User: The target is a cupin domain-containing protein from the Terrabacteria group: MLDELDAVAAAPDHHIVLFEDDRVRVLETLIRPGEETAVHTHVWSGVLYVIGWSACIRTDEHGTVMMDSVRDGVSPAPGTAIAAAPIPPHALRNVGTQDIHLILTEFKT

The starting design is a nanobody: QLQLVESGGGLVQAGGSMRLSCAASRNIADYQMGWHRQAPGKQRELVAKIKDDKTYYADSVKGRFTISRDNTKNTVYLQMNSLKVEDTAVYYCAAFEFAWWETYWGQGTQVTVSS

Folding the sequences together gives this model.
Amino acid sequence: MLDELDAVAAAPDHHIVLFEDDRVRVLETLIRPGEETAVHTHVWSGVLYVIGWSACIRTDEHGTVMMDSVRDGVSPAPGTAIAAAPIPPHALRNVGTQDIHLILTEFKT
Amino acid sequence: QLQLVESGGGLVQAGGSMRLSCAASRNIADYQMGWHRQAPGKQRELVAKIKDDKTYYADSVKGRFTISRDNTKNTVYLQMNSLKVEDTAVYYCAAFEFAWWETYWGQGTQVTVSS
Repeated sequence: MLDELDAVAAAPDHHIVLFEDDRVRVLETLIRPGEETAVHTHVWSGVLYVIGWSACIRTDEHGTVMMDSVRDGVSPAPGTAIAAAPIPPHALRNVGTQDIHLILTEFKT
Repeated sequence: QLQLVESGGGLVQAGGSMRLSCAASRNIADYQMGWHRQAPGKQRELVAKIKDDKTYYADSVKGRFTISRDNTKNTVYLQMNSLKVEDTAVYYCAAFEFAWWETYWGQGTQVTVSS
């Protein structure tokens, strides 16, 4: 079965492939104020690099709030690099006034 | 999967002190740990958080409350001094790790400050 929920397939408006070979895929995520991604997954582990951050709400595929950055006190500084797990179906909504701008380097094995 | 259990709440006189504990079901060293509170009819608000050795406090509690953690016991504490009636709320322990993009919550412990 093809993974139709992969970020590039399911949320193409907010995920751009910057580089890809047999070992890695590098995605740029850009979510402008007021925008919300379609429901998608990230299928591989990787490293997330923060270029820009804004207040945001992460929901699961049913709309249940899993994280609210303001409520939960989540505000990673630009330049932060964080290990990233494969993430089940979710959406991310920018409820702030700045761009959410992330680089995800995914490891294909 | 990560489970958080708060304890230490109860009734206390204004001006008094109380210490809350939050026991985690596994290692919390890589988590942002926090205490939030929710008074009747109000939204849940961040009171304090700790990531590594860096702490944050809401203005309403700064200088009176201290968050700390003991990673060998997987436990987070909130020391509350100079308590005021407006500190009355259910206090929740929270854990967030960026890799999973999810916040885990305890079931809460009631703190009641009487005048």

How does it sit on the target?

Advisor: All structures and binding outcomes here are computed predictions, not measurements. Numbering runs sequentially along each chain, without an antibody scheme.

The binder leans mostly on CDR3. Its W101 lies among target L48, W53, R58, M67, I87, L92 and L102, with its backbone hydrogen-bonded to R58. Binder F98 meets target L48, W53, V74, P76 and I82, while F96 covers target M67 and V74. Binder A99 and T103 form backbone hydrogen bonds with target A85 and M66, which binder W100 and E102 respectively also touch. Outside CDR3, binder Q32, H36 and K49 hydrogen-bond to the target backbone along R71 to G73, and W105 rests against R71.

User: What does E102D do?

Advisor: Predicted binding is greatly reduced. Binder E102 lies against target M66, whereas the mutant cannot be placed reliably. Aspartate keeps the charge but is a carbon shorter, so reach may matter.

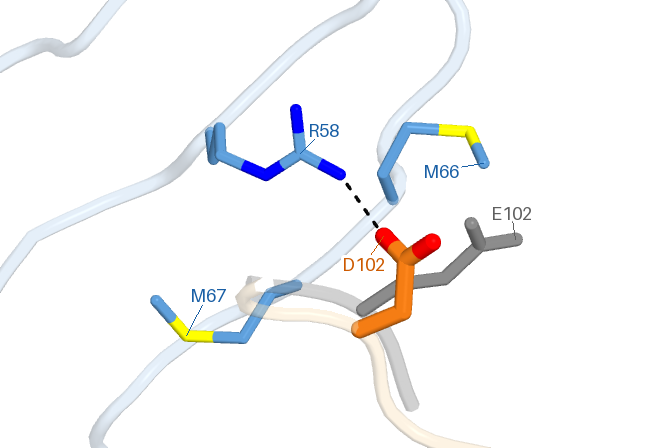
E102D beside target R58, M66 and M67, with the old side chain gray, the new one orange and target residues blue. Here and below, any dashes link polar atoms that lie close in one sampled model; a bond that most other predictions lack is treated as absent in the text.

User: And W101F?

Advisor: It ranks worse than the start. Phenylalanine keeps target L48, W53, M67, L92 and L102 but gives up I87 and R58, including the hydrogen bond. Binder A99 also loses its bond to target A85. A new salt bridge from binder E102 to target R58 apparently cannot make up for the smaller ring.

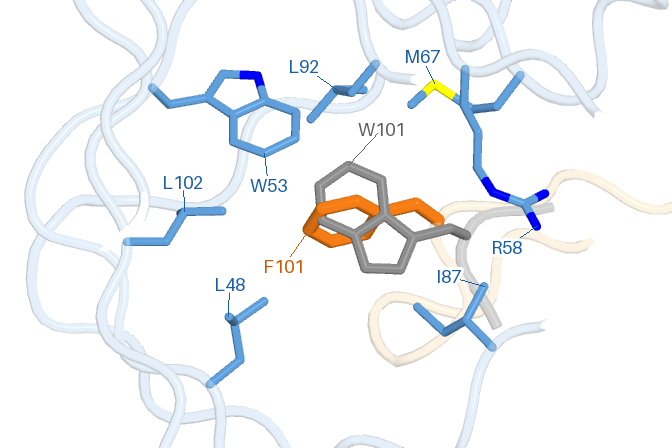
W101F among target L48, W53, R58, M67, I87, L92 and L102.

User: How does A99P fare?

Advisor: This mutation is expected to hurt. Proline preserves the backbone bond to target A85 and adds contact with A83 and A84, but binder W101 loses target I87, L92 and L102. The rigid ring may bend the loop enough to unseat the tryptophan.

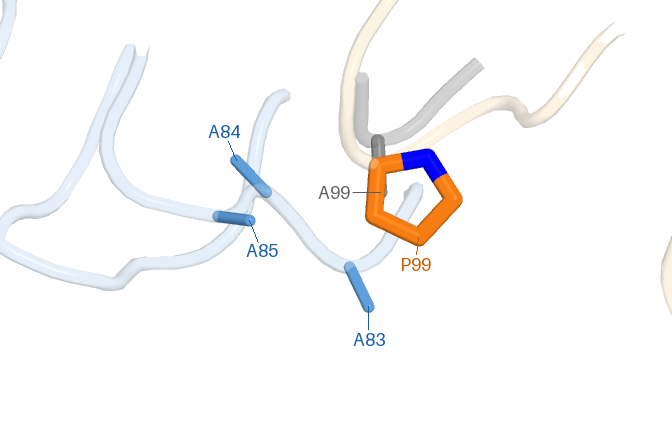
A99P next to target A83, A84 and A85.

User: What about F96V?

Advisor: Predicted binding is improved, and this mutant replaces the start as the working design. Valine keeps target V74 and lets go of M67. Binder W100 trades target A85 for P88, F98 leaves target P76, and A99 loses its backbone bond. These contacts do not readily explain the gain, though a smaller side chain may give the loop room to settle.

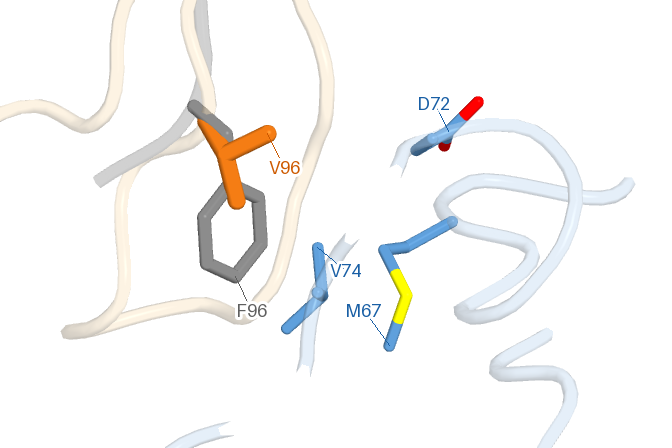
F96V with target M67, D72 and V74.

User: What if Q32Y and W101Y are made together?

Advisor: The pair ranks far worse than the working design. Binder Q32 hydrogen-bonds to the backbone of target D72 and G73, whereas Y32 only grazes target P76 and I82. Position 101 leaves the hydrophobic pocket around target L48 and W53 for R58, I87 and H90, and the binder shifts on the target. Tyrosine's hydroxyl may suit that pocket poorly, but the mutations' effects cannot be separated here.

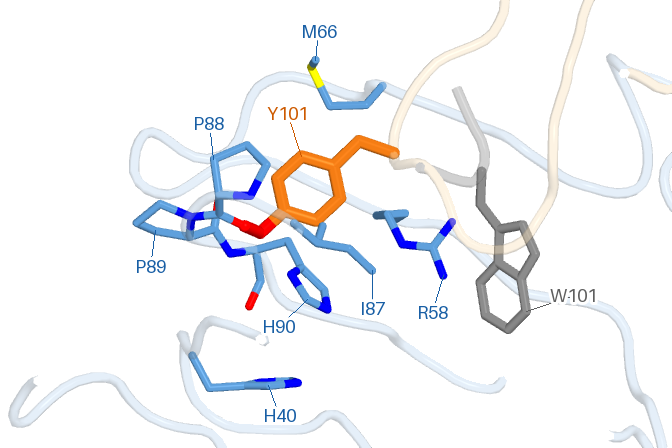
W101Y with nearby target residues, including R58, I87 and H90.

User: What happens with W100L?

Advisor: Predicted binding is greatly improved, so W100L joins F96V in the working design. Tryptophan touches target P88 and hydrogen-bonds to the backbone of P86; leucine instead rests on target A85, keeping the backbone bond to R58. Binder F98 gains target L48 and W53, and A99 gains target A84. The more compact side chain probably lets its neighbours sit closer.

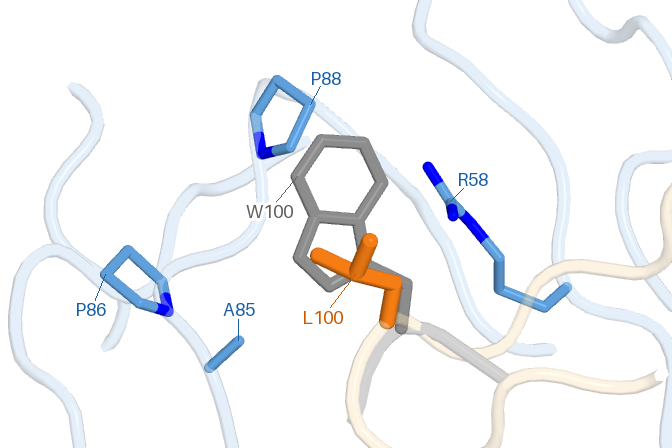
W100L near target R58, A85, P86 and P88.

User: And F98R?

Advisor: It is predicted to be very harmful. Phenylalanine contacts target L48, W53, V74 and I82, of which arginine retains only I82. Binder L100 moves toward the vacated patch and away from target A85, and the A99 backbone bond breaks. A charged group seems ill suited to this nonpolar surface.

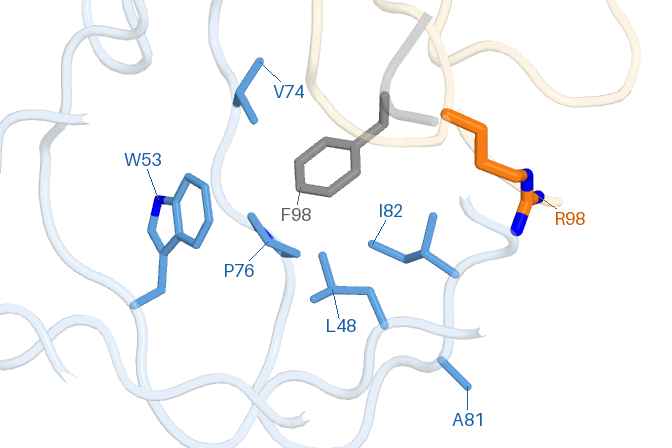
F98R with target L48, W53, V74, P76, A81 and I82.

User: How does A99I compare?

Advisor: It ranks far worse. Alanine fits against target A84 while bonding to the backbone of A85, but with isoleucine no dependable binding arrangement emerges. A branched side chain may crowd the place where the backbones meet.

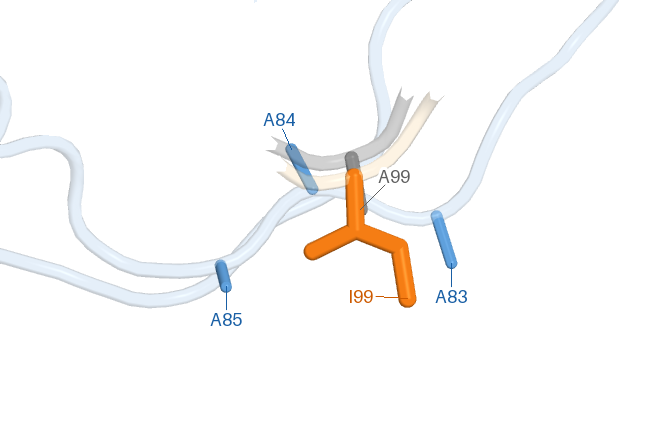
A99I alongside target A83, A84 and A85.

User: What does W101F do in the current working design?

Advisor: Predicted binding is sharply reduced. Phenylalanine still reaches target L48, W53, R58 and I87, but loses M67, L92, L102 and the hydrogen bond to R58. Binder A99 and L100 also lose their hold on target A85. In both backgrounds, the smaller ring covers only part of what tryptophan spans.

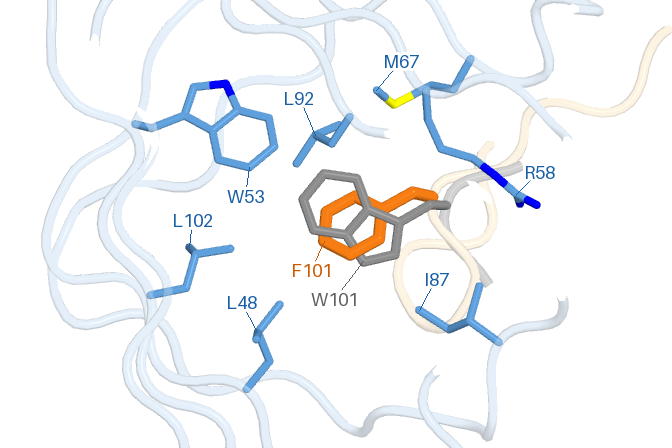
W101F surrounded by target L48, W53, R58, M67, I87, L92 and L102.

User: What about L100I with T103K?

Advisor: Together they are expected to hurt badly. Binder L100 sits against target A85, and T103 hydrogen-bonds to target M66 and D72; the mutant's placement is too uncertain to assign contacts. Isoleucine's branching near the backbone or lysine's length could be responsible, even though lysine's charge complements D72.

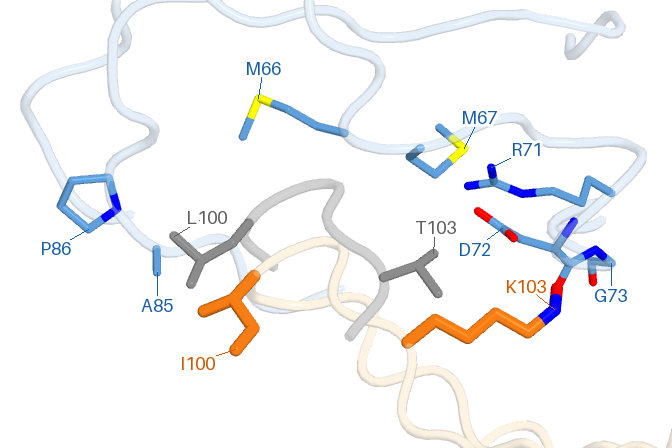
L100I and T103K with target residues including M66, D72, A85 and P86.

User: And L100T with W101M?

Advisor: This mutant ranks worse. Threonine keeps the backbone bond to target R58 but loses A85, and methionine touches only target W53 within the tryptophan's pocket. Binder F98 also parts from target L48 and W53. Less nonpolar burial is a plausible cause, and either mutation could contribute.

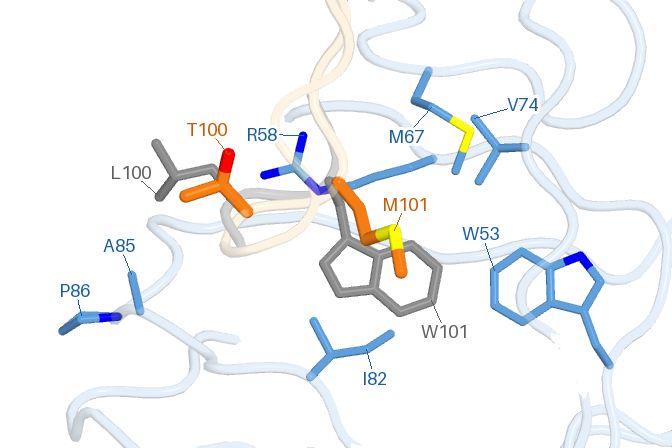
L100T and W101M with target residues including W53, R58, M67 and A85.

User: How do W101I and E102V do together?

Advisor: Predicted binding is much reduced. Isoleucine reaches only target R58 and M67, without the hydrogen bond, while valine meets target M66 as glutamate does. The largely emptied pocket is a likely cause, although removing the glutamate may also matter.

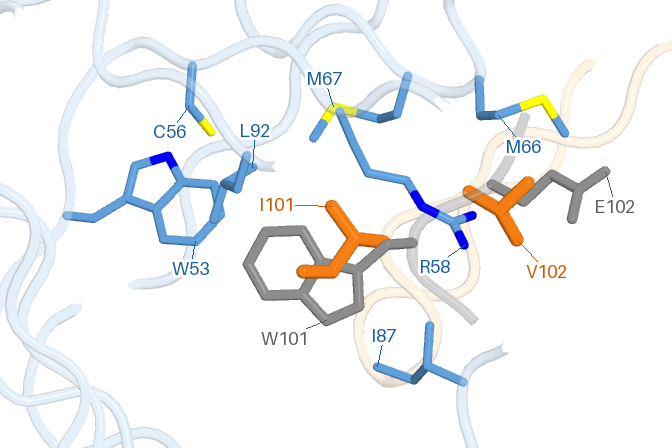
W101I and E102V with target residues including W53, R58, M66 and M67.

User: What about Y31L with Y56D?

Advisor: The pair is predicted to be helpful, and both enter the working design. Neither binder position, 31 in CDR1 or 56 in CDR2, touches the target consistently before or after. The contacts therefore do not explain the gain, and neither mutation can be credited alone.

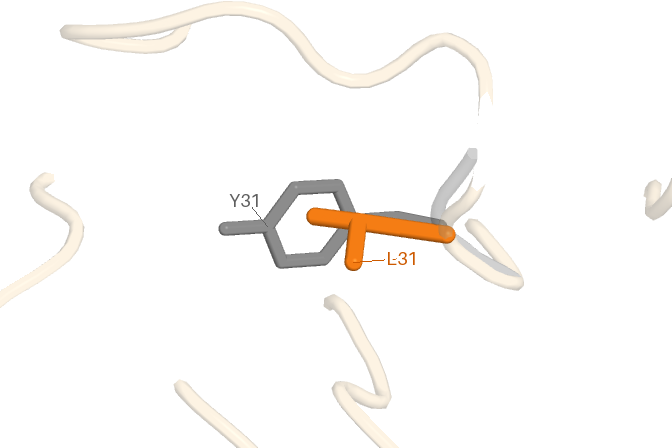
Y31L, with no target residue near enough to be drawn.

User: What does A99P do in this background?

Advisor: It ranks far worse than the new working design. Proline keeps contact with target A84 but loses the backbone bond to A85. Binder F98 loses target L48 and W53, and W101 loses target I87. As before, proline seems to disturb how the neighbouring aromatic side chains sit.

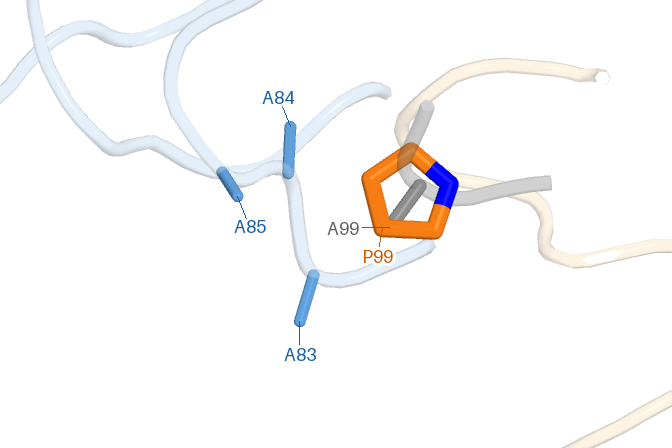
A99P beside target A83, A84 and A85.

User: And W101Y alone?

Advisor: It is predicted to be highly harmful. Tyrosine retains target L48, R58 and I87 and the backbone hydrogen bond, but misses W53, M67, L92 and L102. Binder F98 loses target L48 and W53, and Q32 loses its bond to target D72. Being aromatic is apparently not enough for this pocket.

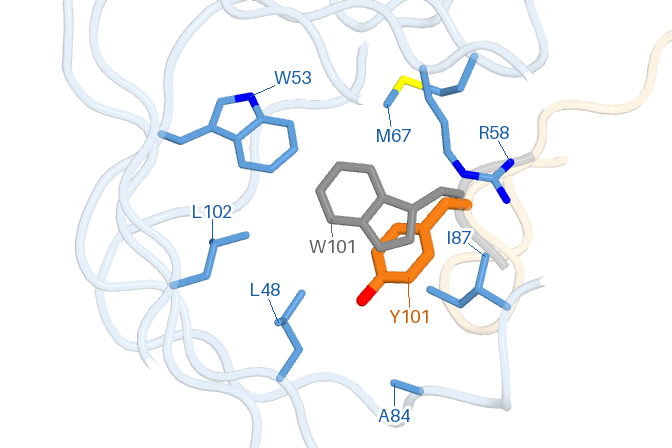
W101Y among target L48, W53, R58, M67, A84, I87 and L102.

User: What does T103L do?

Advisor: Predicted binding is strongly reduced. Threonine pairs its backbone with that of target M66 and both touches and hydrogen-bonds to D72, while the mutant has no trustworthy position on the target. Leucine is bulkier and lacks a hydroxyl, which probably makes it a poor partner for the aspartate.

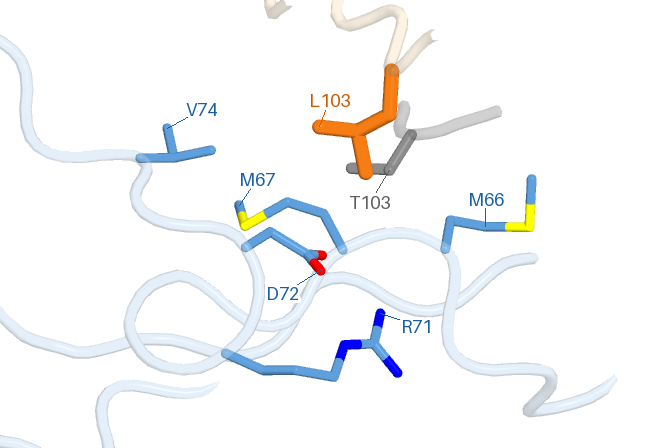
T103L near target M66, M67, R71, D72 and V74.

User: Which design ranks best overall?

Advisor: The one carrying Y31L, Y56D, F96V and W100L ranks far better than the start, and its interface is predicted with confidence. Its sequence is: QLQLVESGGGLVQAGGSMRLSCAASRNIADLQMGWHRQAPGKQRELVAKIKDDKTDYADSVKGRFTISRDNTKNTVYLQMNSLKVEDTAVYYCAAVEFALWETYWGQGTQVTVSS

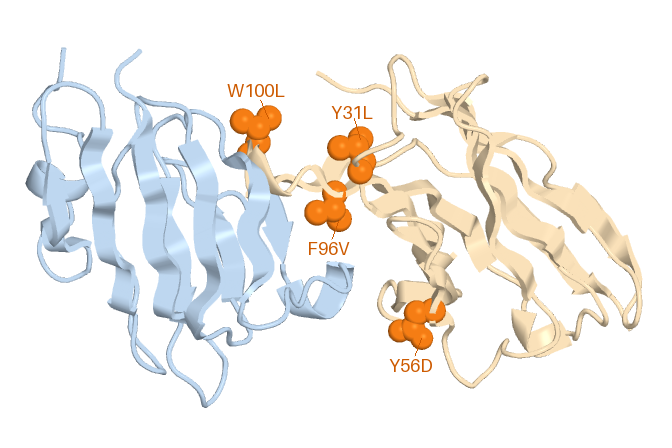
The whole final complex, with the target pale blue, the binder pale orange and side chains that differ from the start as orange spheres.

User: What does this target want from a binder?

Advisor: The predictions favor a CDR3 that covers the hydrophobic surface around target L48 and W53, with tryptophan at binder position 101 and phenylalanine at 98. Around these they favor more compact side chains: valine at 96 against target V74, and alanine at 99 and leucine at 100 along target A84 and A85.

At the edge, they favor glutamate at binder 102 beside target M66 and threonine at 103 bonding to target D72, with binder Q32, H36 and K49 holding the nearby target backbone. Binder L31 and D56 are favored as a pair, for reasons the contacts leave open.

The changes they disfavor in the binder are smaller replacements for W101, even aromatic ones, arginine at 98, proline or isoleucine at 99, a shorter acid at 102, and a bulky nonpolar side chain at 103.